# Single-residue replacements in an antibody Fv against HypA

The target was the hydrogenase maturation factor HypA from Chloroflexota.

Target sequence: MHELSVTESLLEIALRHAQQAGATRVTALHLVIGQLSSIVDDSVQFYWDFVSKDTIAEGARLHFRRIPTELACQACGERYAPDGENLACPKCKGTRVRVAAGDEFRLDSIDVEPDAPPEEQDAEERPRR

Starting Fv, with heavy (HC) and light (LC) chains each numbered sequentially: VH: EVQLVESGGGLVQPGGSLRLSCAASGFVFSIFLMNWVRQAPGKGLEWVSWIGGSGSEIYYADSVKGRFTISRDNAKNSLSLQMNSLRDEDTAVYYCARDNHRLKYGGMDVWGQGTTVTVSS VL: DIQMTQSPSSVSASVGDRVTITCRASQGIYSVLAWYQQKPGKAPKFLIYAASTLHSGVPSRFSGSGSGTDFTLTISSLQPEDFATYYCLQIRSDPYTFGGGTKVEIK

Computed backbone of the complex, before any changes:
């Protein structure tokens, strides 16, 4: 995973949602990041300062919400947190598991300053995609 | 320096398929949202579809949804439009266009010269 | 969908004339509007973004104004190379929608 490339994608998404909101500035991004994600918070913040320069999102604060890892056994349906490297189901010892939570990386919402006072712009913005 | 070049247009019968390509050069392709826009003979411009820089976000005009598929290959700097179940009303010049999100509110700042699709029985 | 109503559909004018083209959106789009110029057989050329900001290299005789629902493109002193069709585009909401175009003809 290339954090620079991910950060550039975040900028595109944030600016597009700001466009839809008629915003004059993006002041914050609210990100959801799972514990299984290879994305490092500090790398995203570092690249953000660089890639957002000369845009309406320059200087926006990044807020990260961490999602703990949860697995679901495909054999017995047990949901559990992994024990270190051991991914096997604690109930049935099966190894067919899926990630139920903890692999997220998404933009949850942005905070903006509006161009004019439209009906929906005074509240926190949420990306739909 | 910044260029977009479309290809893949041609003559096809109704119900047929074509795949359009757009080759990009002179900029970091993977960070820009890309559009397809078409223009029927003697008519105005009609937006067709966009695809986000990563390829994960996509939107289509209702007139093409279910029949057209936009895609991109960032390793090859290539945008594609797969057109299936073509109809007479799909006859147009098809343009690819870069959306420059770094401009306030964005805008399609670079266009190709277009490729012509003719759907004729 | 946001409808963009562009007027007039055509205008005949002389070199040196002031030309004004309007677009009206069916609902508020803030200032999320662009203007394009298209000459016959050519791709559209980007003129104005954010309703009023001139794109790099666009002559200063072009200007844009408006916000909300009503927008104008003005050519302050028409030149021979300005003979073209002009389109507005809203990109506030999907689907993106163009105005119907205004053909500017030199007398």
């Amino acid at each position: 995973m290339h954090e620079l490339s991910v950060t550039e994608s975040l900028l595109e998404i944030a600016l597009r949602h700001a466009q839809q909101a008629g915003a004059t500035r993006v002041t914050a991004l609210h990100l959801v990041i799972g514990q299984l994600s290879s994305i490092v918070d500090d790398s995203v913040q570092f690249y953000w300062d660089f890639v957002s320069k000369d845009t309406i999102a320059e200087g926006a604060r990044l807020h990260f919400r961490r999602i703990p890892t949860e697995l679901a056994c495909q054999a017995c349906g047990e949901r559990y947190a992994p024990d270190g490297e051991n991914l096997a189901c604690p109930k049935c010892k099966g190894t067919r598991v899926r990630v139920a939570a903890g692999d997220e990386f998404r933009l949850d919402s942005i905070d903006v300053e509006p161009d004019a006072p439209p009906e929906e712009q005074d509240a926190e913005e949420r990306p739909r995609r | 320096e910044v260029q977009l070049v479309e290809s893949g247009g041609g003559l096809v019968q109704p119900g047929g398929s074509l795949r359009l390509s757009c080759a990009a050069s002179g900029f970091v392709f993977s960070i820009f949202l890309m559009n397809w826009v078409r223009q029927a003979p003697g008519k105005g411009l009609e937006w067709v579809s966009w695809i986000g820089g990563s390829g994960s976000e996509i939107y289509y005009a209702d007139s093409v949804k279910g029949r057209f598929t936009i895609s991109r290959d960032n390793a090859k700097n290539s945008l594609s439009l797969q057109m299936n179940s073509l109809r007479d009303e799909d006859t147009a010049v098809y343009y690819c266009a870069r959306d420059n999100h770094r401009l306030k509110y964005g805008g399609m700042d670079v266009w190709g010269q277009g490729t012509t699709v003719t759907v004729s029985s | 969908d946001i409808q963009m109503t562009q007027s007039p559909s055509s205008v005949s004018a002389s070199v040196g004339d002031r030309v004004t083209i309007t677009c009206r959106a069916s609902q508020g789009i803030y200032s999320v509007l662009a203007w394009y110029q298209q000459k016959p057989g050519k791709a559209p050329k980007f003129l104005i973004y954010a309703a009023s900001t001139l794109h790099s290299g666009v002559p200063s005789r072009f200007s844009g104004s408006g916000s909300g629902t009503d927008f104008t493109l003005t050519i302050s002193s028409l030149q021979p190379e300005d003979f073209a069709t002009y389109y507005c585009l809203q990109i506030r909401s999907d689907p993106y929608t163009f105005g119907g175009g205004t053909k500017v003809e030199i007398k």

All structures and binding outcomes reported here were computed, and none was measured experimentally.

## Round 1: LC Val32 to Ser

Changing LC Val32 to Ser, in CDR-L1, was predicted to be deleterious. The valine had rested against target Gln19, and the variant could not be placed reliably on the target. The smaller, polar serine may have offered too little packing surface. The starting design remained the incumbent.

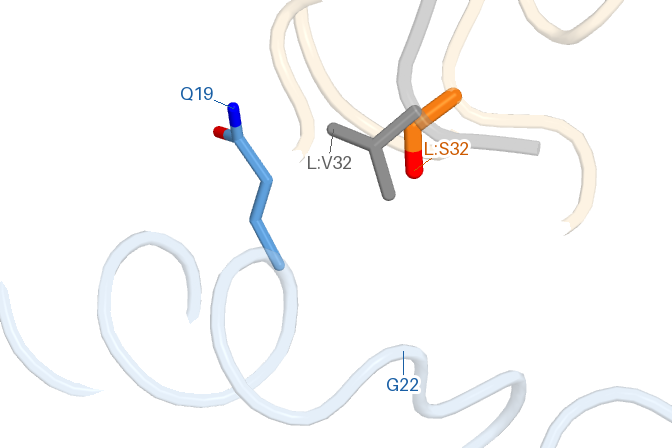
LC Val32 (gray) to Ser (orange), with target Gln19 and Gly22 in blue. In every panel, a dashed line is a polar contact in that particular model; the discussion ignores those that don't recur across predictions.

## Round 2: HC Leu33 to Arg

With HC Leu33 to Arg, in CDR-H1, the modelled interface deteriorated. The leucine had only grazed target Glu12 and Arg16. Arginine could in principle pair with the glutamate, but it would also bring bulk and positive charge close to target Arg16. No dependable pose emerged to test that explanation.

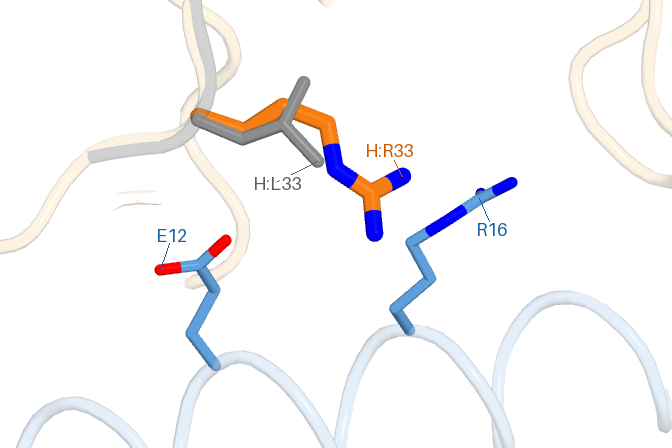
HC Leu33 to Arg, overlaid on the incumbent's pose, near target Glu12 and Arg16.

## Round 3: HC Tyr105 to Asp

The CDR-H3 replacement HC Tyr105 to Asp was expected to give a weaker binder. The tyrosine had lain against target Gln19, Gly22 and Ala23, where a helix gives way to a loop, and hydrogen-bonded to the backbone of the latter two. A charge may have been poorly accommodated there, although the variant's binding geometry was unresolved.

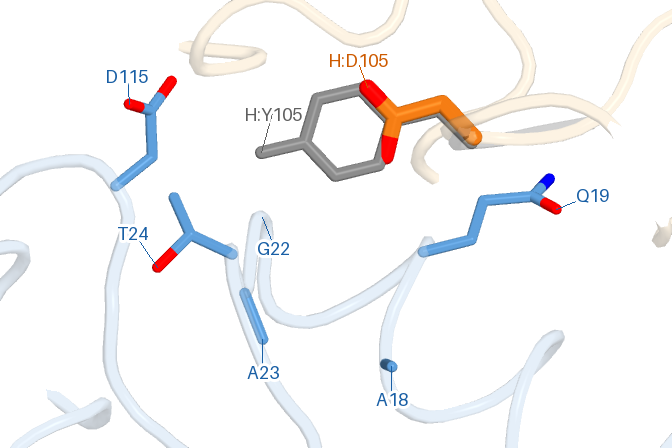
HC Tyr105 to Asp, superimposed on the incumbent's pose, beside target Gln19, Gly22 and Ala23.

## Round 4: LC Val32 to Met

The modelled interaction got weaker on changing LC Val32 to Met. Methionine preserved the nonpolar character of the valine that touched target Gln19, but it is longer and more flexible. Its contacts could not be assigned with confidence, yet the outcome suggested that hydrophobicity alone was insufficient.

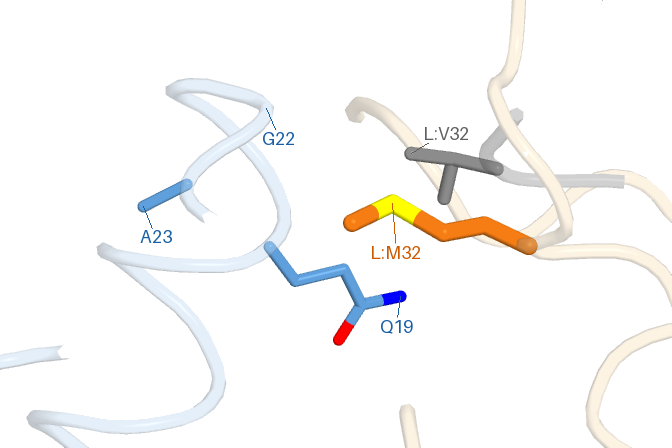
LC Val32 to Met, with target Gln19, Gly22 and Ala23.

## Round 5: HC Tyr105 to Arg

HC Tyr105 to Arg was predicted to be deleterious. A flexible, positively charged side chain took the place of the ring that had covered target Gln19, Gly22 and Ala23, and no trustworthy complex resulted. Neither sign of charge had suited this position in the starting design.

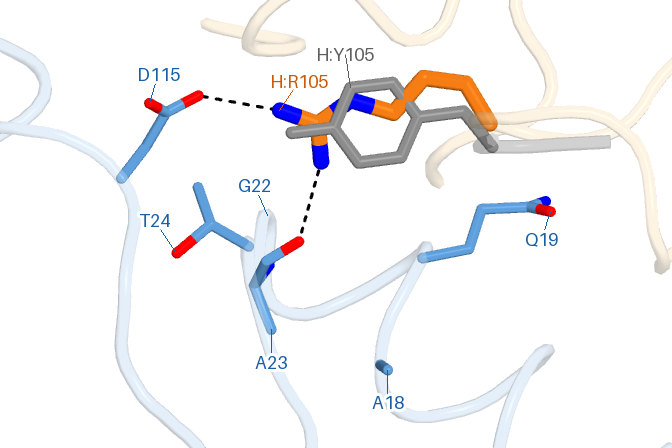
HC Tyr105 to Arg, near target Gln19, Gly22, Ala23 and Asp115.

## Round 6: HC Tyr105 to Asn

After the replacement of HC Tyr105 with Asn, the modelled interface deteriorated. Asparagine is neutral and can form hydrogen bonds, but its short side chain may have left a polar amide out of reach of the target backbone at Gly22 and Ala23. The variant's placement was too uncertain to confirm this.

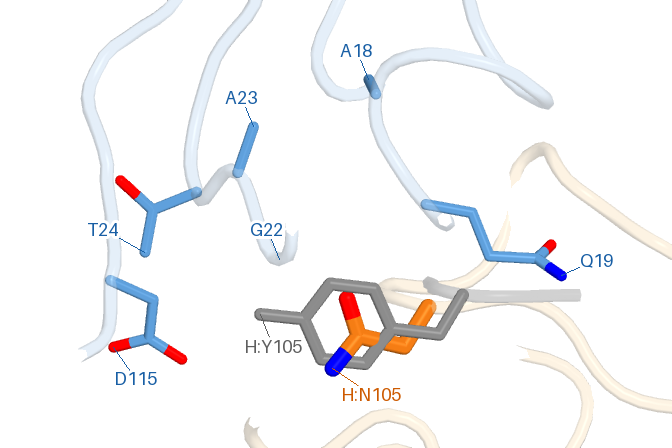
HC Tyr105 to Asn, alongside target Gln19, Gly22 and Ala23.

## Round 7: LC Val32 to Ile

The variant carrying LC Val32 to Ile was expected to be a weaker binder. Isoleucine keeps valine's branching and is only a methylene larger, yet it yielded no reliable binding mode. Together with serine and methionine, it suggested that the site beside target Gln19 favored a nonpolar side chain of closely matched size.

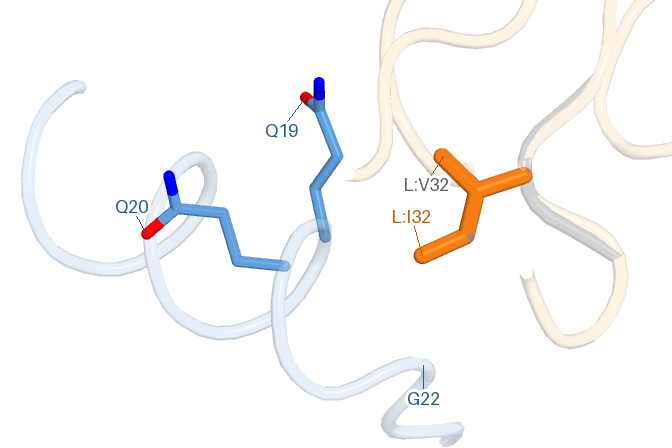
LC Val32 to Ile, overlaid on the incumbent's pose, with target Gln19, Gln20 and Gly22.

## Round 8: HC Tyr105 to Phe

Changing HC Tyr105 to Phe made the modelled interaction weaker. Phenylalanine retained the ring but lacked the hydroxyl that had bonded to the backbone of target Gly22 and Ala23. Covering those polar groups without supplying a partner may have been costly, though the pose was undetermined. The starting design was still the incumbent.

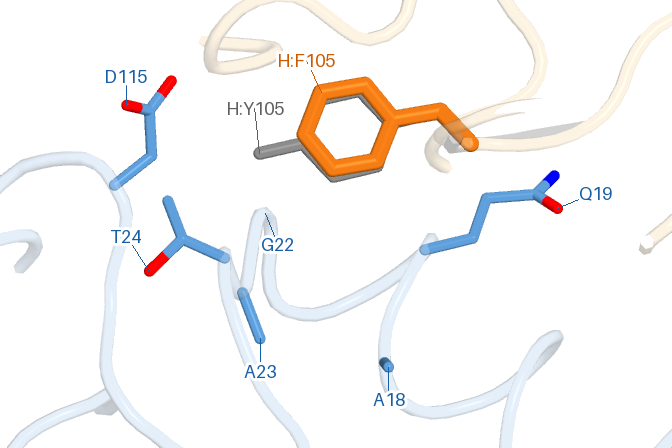
HC Tyr105 to Phe, placed on the incumbent's pose, near target Gln19, Gly22 and Ala23.

## Round 9: HC Gly52 to Phe

With HC Gly52 to Phe, in CDR-H2, the modelled interface improved. Glycine had made only marginal contact with target Glu12, whereas the phenyl ring packed against Glu12, Ile13 and Arg16 along the target helix. The gain probably came from covering the isoleucine and the aliphatic stems of its charged neighbors. LC Val32 lost its packing against target Gln19 in this model, but the variant became the incumbent.

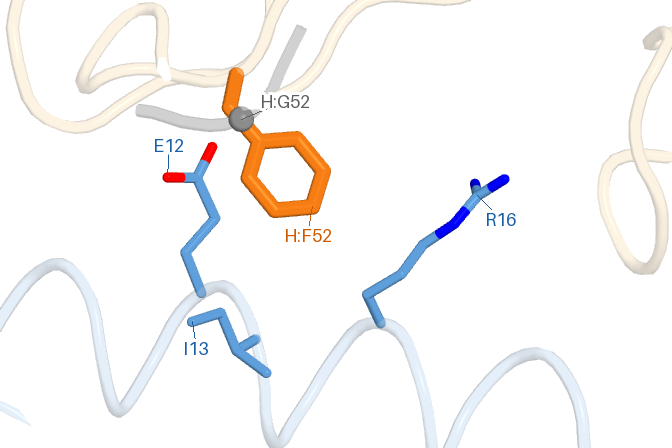
HC Gly52 to Phe, with target Glu12, Ile13 and Arg16.

## Round 10: LC Ile91 to Asn

LC Ile91 to Asn, in CDR-L3, was predicted to be beneficial and was carried forward. Both residues hydrogen-bonded to target Gln19 through their own backbone, and elsewhere HC His101 lost its packing against target Leu15. The contacts therefore did not explain the gain. A polar side chain may simply have suited the surroundings of the glutamine better than a bulky hydrocarbon.

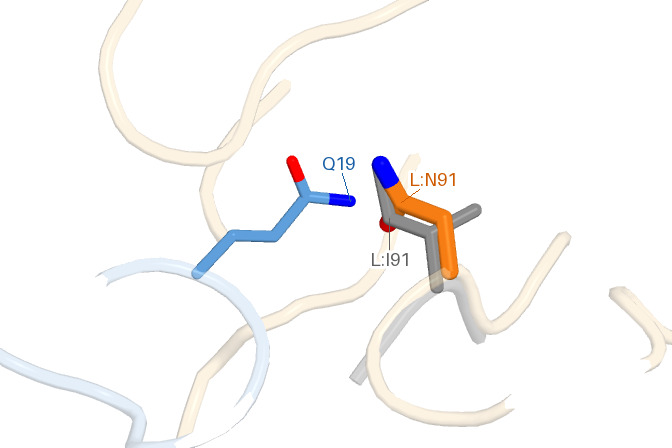
LC Ile91 to Asn, beside target Gln19.

## Round 11: HC Tyr105 to Arg

HC Tyr105 to Arg, now made alongside HC Phe52 and LC Asn91, was expected to give a weaker binder than the incumbent. The arginine kept the hydrogen bonds to the backbone of target Gly22 and Ala23, packed against Gly22 and Asp115, and formed a salt bridge with Asp115. HC His101 also regained contact with target Leu15.

The tyrosine's packing against target Gln19 and Ala23 was lost, however, and the salt bridge may not have repaid the cost of desolvating and ordering a long, charged side chain. Tyrosine was retained.

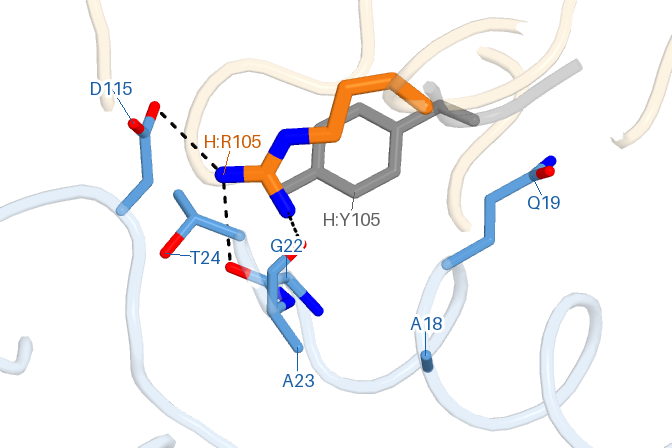
HC Tyr105 to Arg, with target Gln19, Gly22, Ala23 and Asp115.

## Round 12: HC His101 to Leu

The modelled interaction got stronger on changing HC His101 to Leu, in CDR-H3. In the incumbent, histidine had packed only against target Glu12, while leucine also engaged Leu15, plausibly a better match for that nonpolar patch of helix.

Backbone hydrogen bonds appeared from HC Tyr105 to target Gln19, and from LC Asn91 and LC Arg92 to target Arg16. In exchange, target Arg16 lost its packing with HC Trp50 and its hydrogen bond with LC Tyr96, and HC Arg102 released the backbone of target Lys53. The benefit may thus have reflected a wider resettling of the interface. This variant became the incumbent.

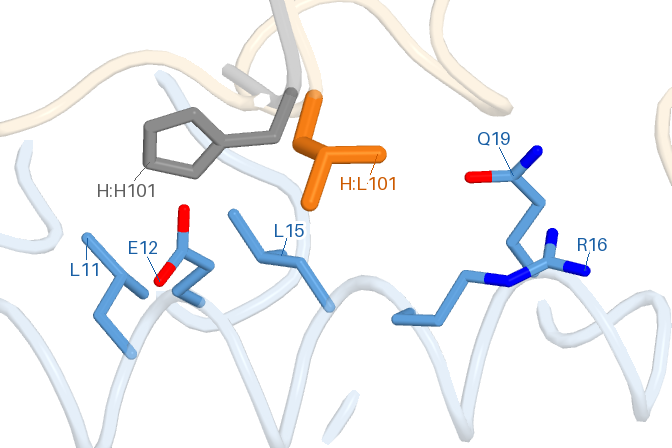
HC His101 to Leu, among target Leu11, Glu12, Leu15, Arg16 and Gln19.

## Round 13: HC Phe52 to His

HC Phe52 to His was predicted to be strongly deleterious. Histidine still touched target Glu12 but no longer packed against Ile13 or Arg16. Although HC Trp50 returned to target Arg16, the backbone hydrogen bonds gained in round 12 disappeared. The smaller, more polar ring apparently could not cover the helix as phenylalanine had, and the incumbent stood.

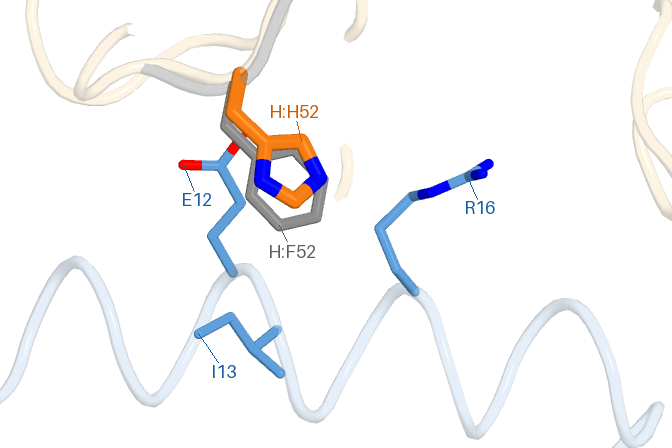
HC Phe52 to His, near target Glu12, Ile13 and Arg16.

## Round 14: HC Arg102 to Val

With HC Arg102 to Val, in CDR-H3, the modelled interface deteriorated sharply. Arginine had hydrogen-bonded to the backbone of target Val51 and leaned on Thr55, whereas valine only packed against Asp54. Again HC Trp50 regained target Arg16 while the backbone bonds from round 12 were lost. Arginine's reach and hydrogen-bond donors, both absent in valine, probably helped hold the Fv in position. The replacement was not kept.

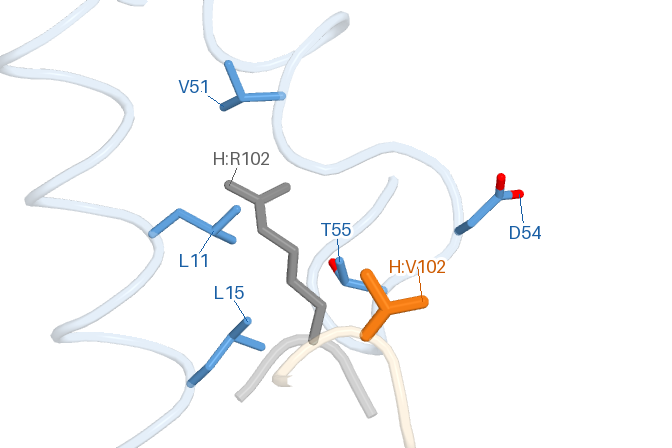
HC Arg102 to Val, with target Val51, Asp54 and Thr55.

## Round 15: LC Asn91 to Ser

Changing LC Asn91 to Ser was predicted to be neutral. Serine preserved the main-chain hydrogen bonds to target Arg16 and Gln19 and added a side-chain bond to Gln19. This may have been offset elsewhere, since HC Leu101 lost its packing against target Glu12 and LC Arg92 its backbone bond to target Arg16. Asparagine stayed.

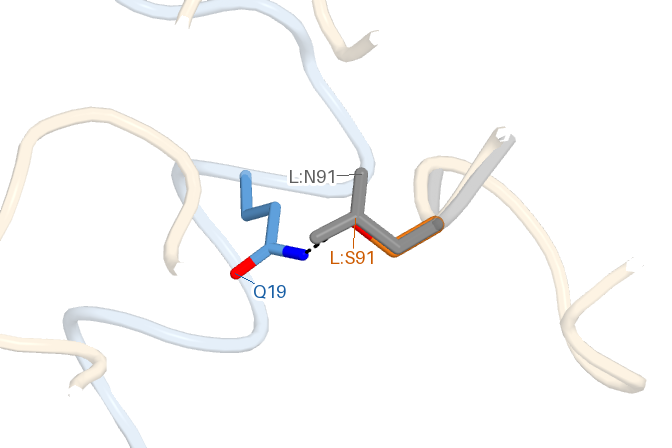
LC Asn91 to Ser, next to target Gln19.

## Round 16: LC Asn91 to Asp

LC Asn91 to Asp left the modelled interaction essentially unchanged. Like serine, aspartate kept the main-chain bonds and added a side-chain hydrogen bond to target Gln19, while LC Arg92 lost its bond to target Arg16. Acting largely through its backbone, the position appeared to accept several small polar residues. The incumbent was retained.

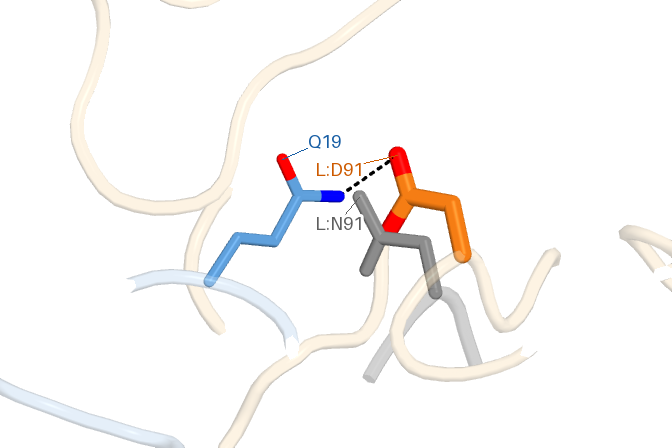
LC Asn91 to Asp, with target Gln19.

## Round 17: HC Tyr105 to Gly

The variant carrying HC Tyr105 to Gly was expected to bind about as well as the incumbent, which it did not displace. Glycine gave up all the side-chain contacts with target Gln19, Gly22 and Ala23 but kept the backbone hydrogen bond to Gln19, and HC Leu101 gained packing against target Arg16.

The ring therefore seemed dispensable in this background. Contacts established in earlier rounds may have reduced reliance on it, or having no side chain may have cost less than having a mismatched one. Glycine was tested only here, so these explanations could not be separated.

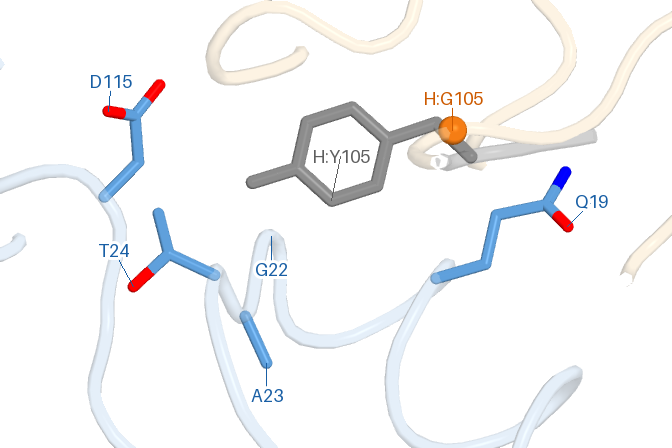
HC Tyr105 to Gly, beside target Gln19, Gly22 and Ala23.

## Final design and predicted preferences

The best design combined HC Gly52 to Phe, LC Ile91 to Asn and HC His101 to Leu. It was expected to be a much stronger binder than the starting Fv, although its interface was predicted with only moderate confidence.

Final sequence: VH: EVQLVESGGGLVQPGGSLRLSCAASGFVFSIFLMNWVRQAPGKGLEWVSWIFGSGSEIYYADSVKGRFTISRDNAKNSLSLQMNSLRDEDTAVYYCARDNLRLKYGGMDVWGQGTTVTVSS VL: DIQMTQSPSSVSASVGDRVTITCRASQGIYSVLAWYQQKPGKAPKFLIYAASTLHSGVPSRFSGSGSGTDFTLTISSLQPEDFATYYCLQNRSDPYTFGGGTKVEIK

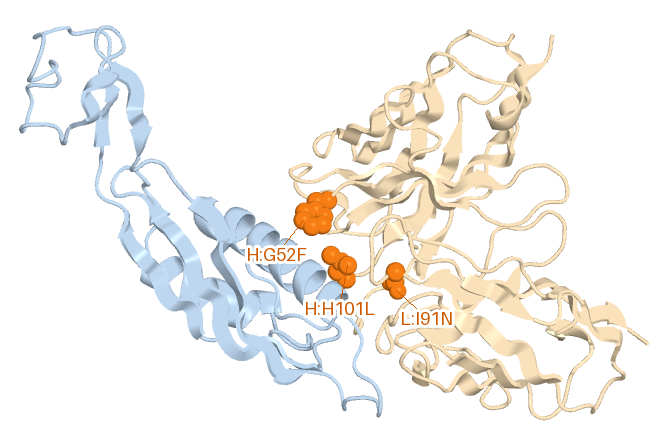
The final complex, with HypA in pale blue, the Fv in pale orange and the side chains that differ from the start as orange spheres.

The predictions favored nonpolar coverage of the target helix from Glu12 to Arg16, with phenylalanine at HC 52 and leucine at HC 101. They also favored a long hydrogen-bond donor, arginine, at HC 102 to reach the backbone of target Val51. Near target Gln19, they preferred a compact valine at LC 32, varied only in the starting design, and a small polar residue at LC 91, where Asn, Ser and Asp were comparable. At HC 105, tyrosine was never bettered, and only glycine, in the final background, matched it.

Other modelled contacts were not probed by replacement. These included HC Ile31 against target Glu8, LC Tyr30 against target Ala21 and Gly22, LC Ser31 bonded to target Asp115, LC Arg92 at target Gln20, and the salt bridge from LC Asp94 to target Arg16.

The predictions argued against histidine at HC 52 or HC 101, valine at HC 102, arginine at HC 33, and larger or polar residues at LC 32. They also disfavored Asn, Phe and charged residues at HC 105, even where the charge created a new salt bridge.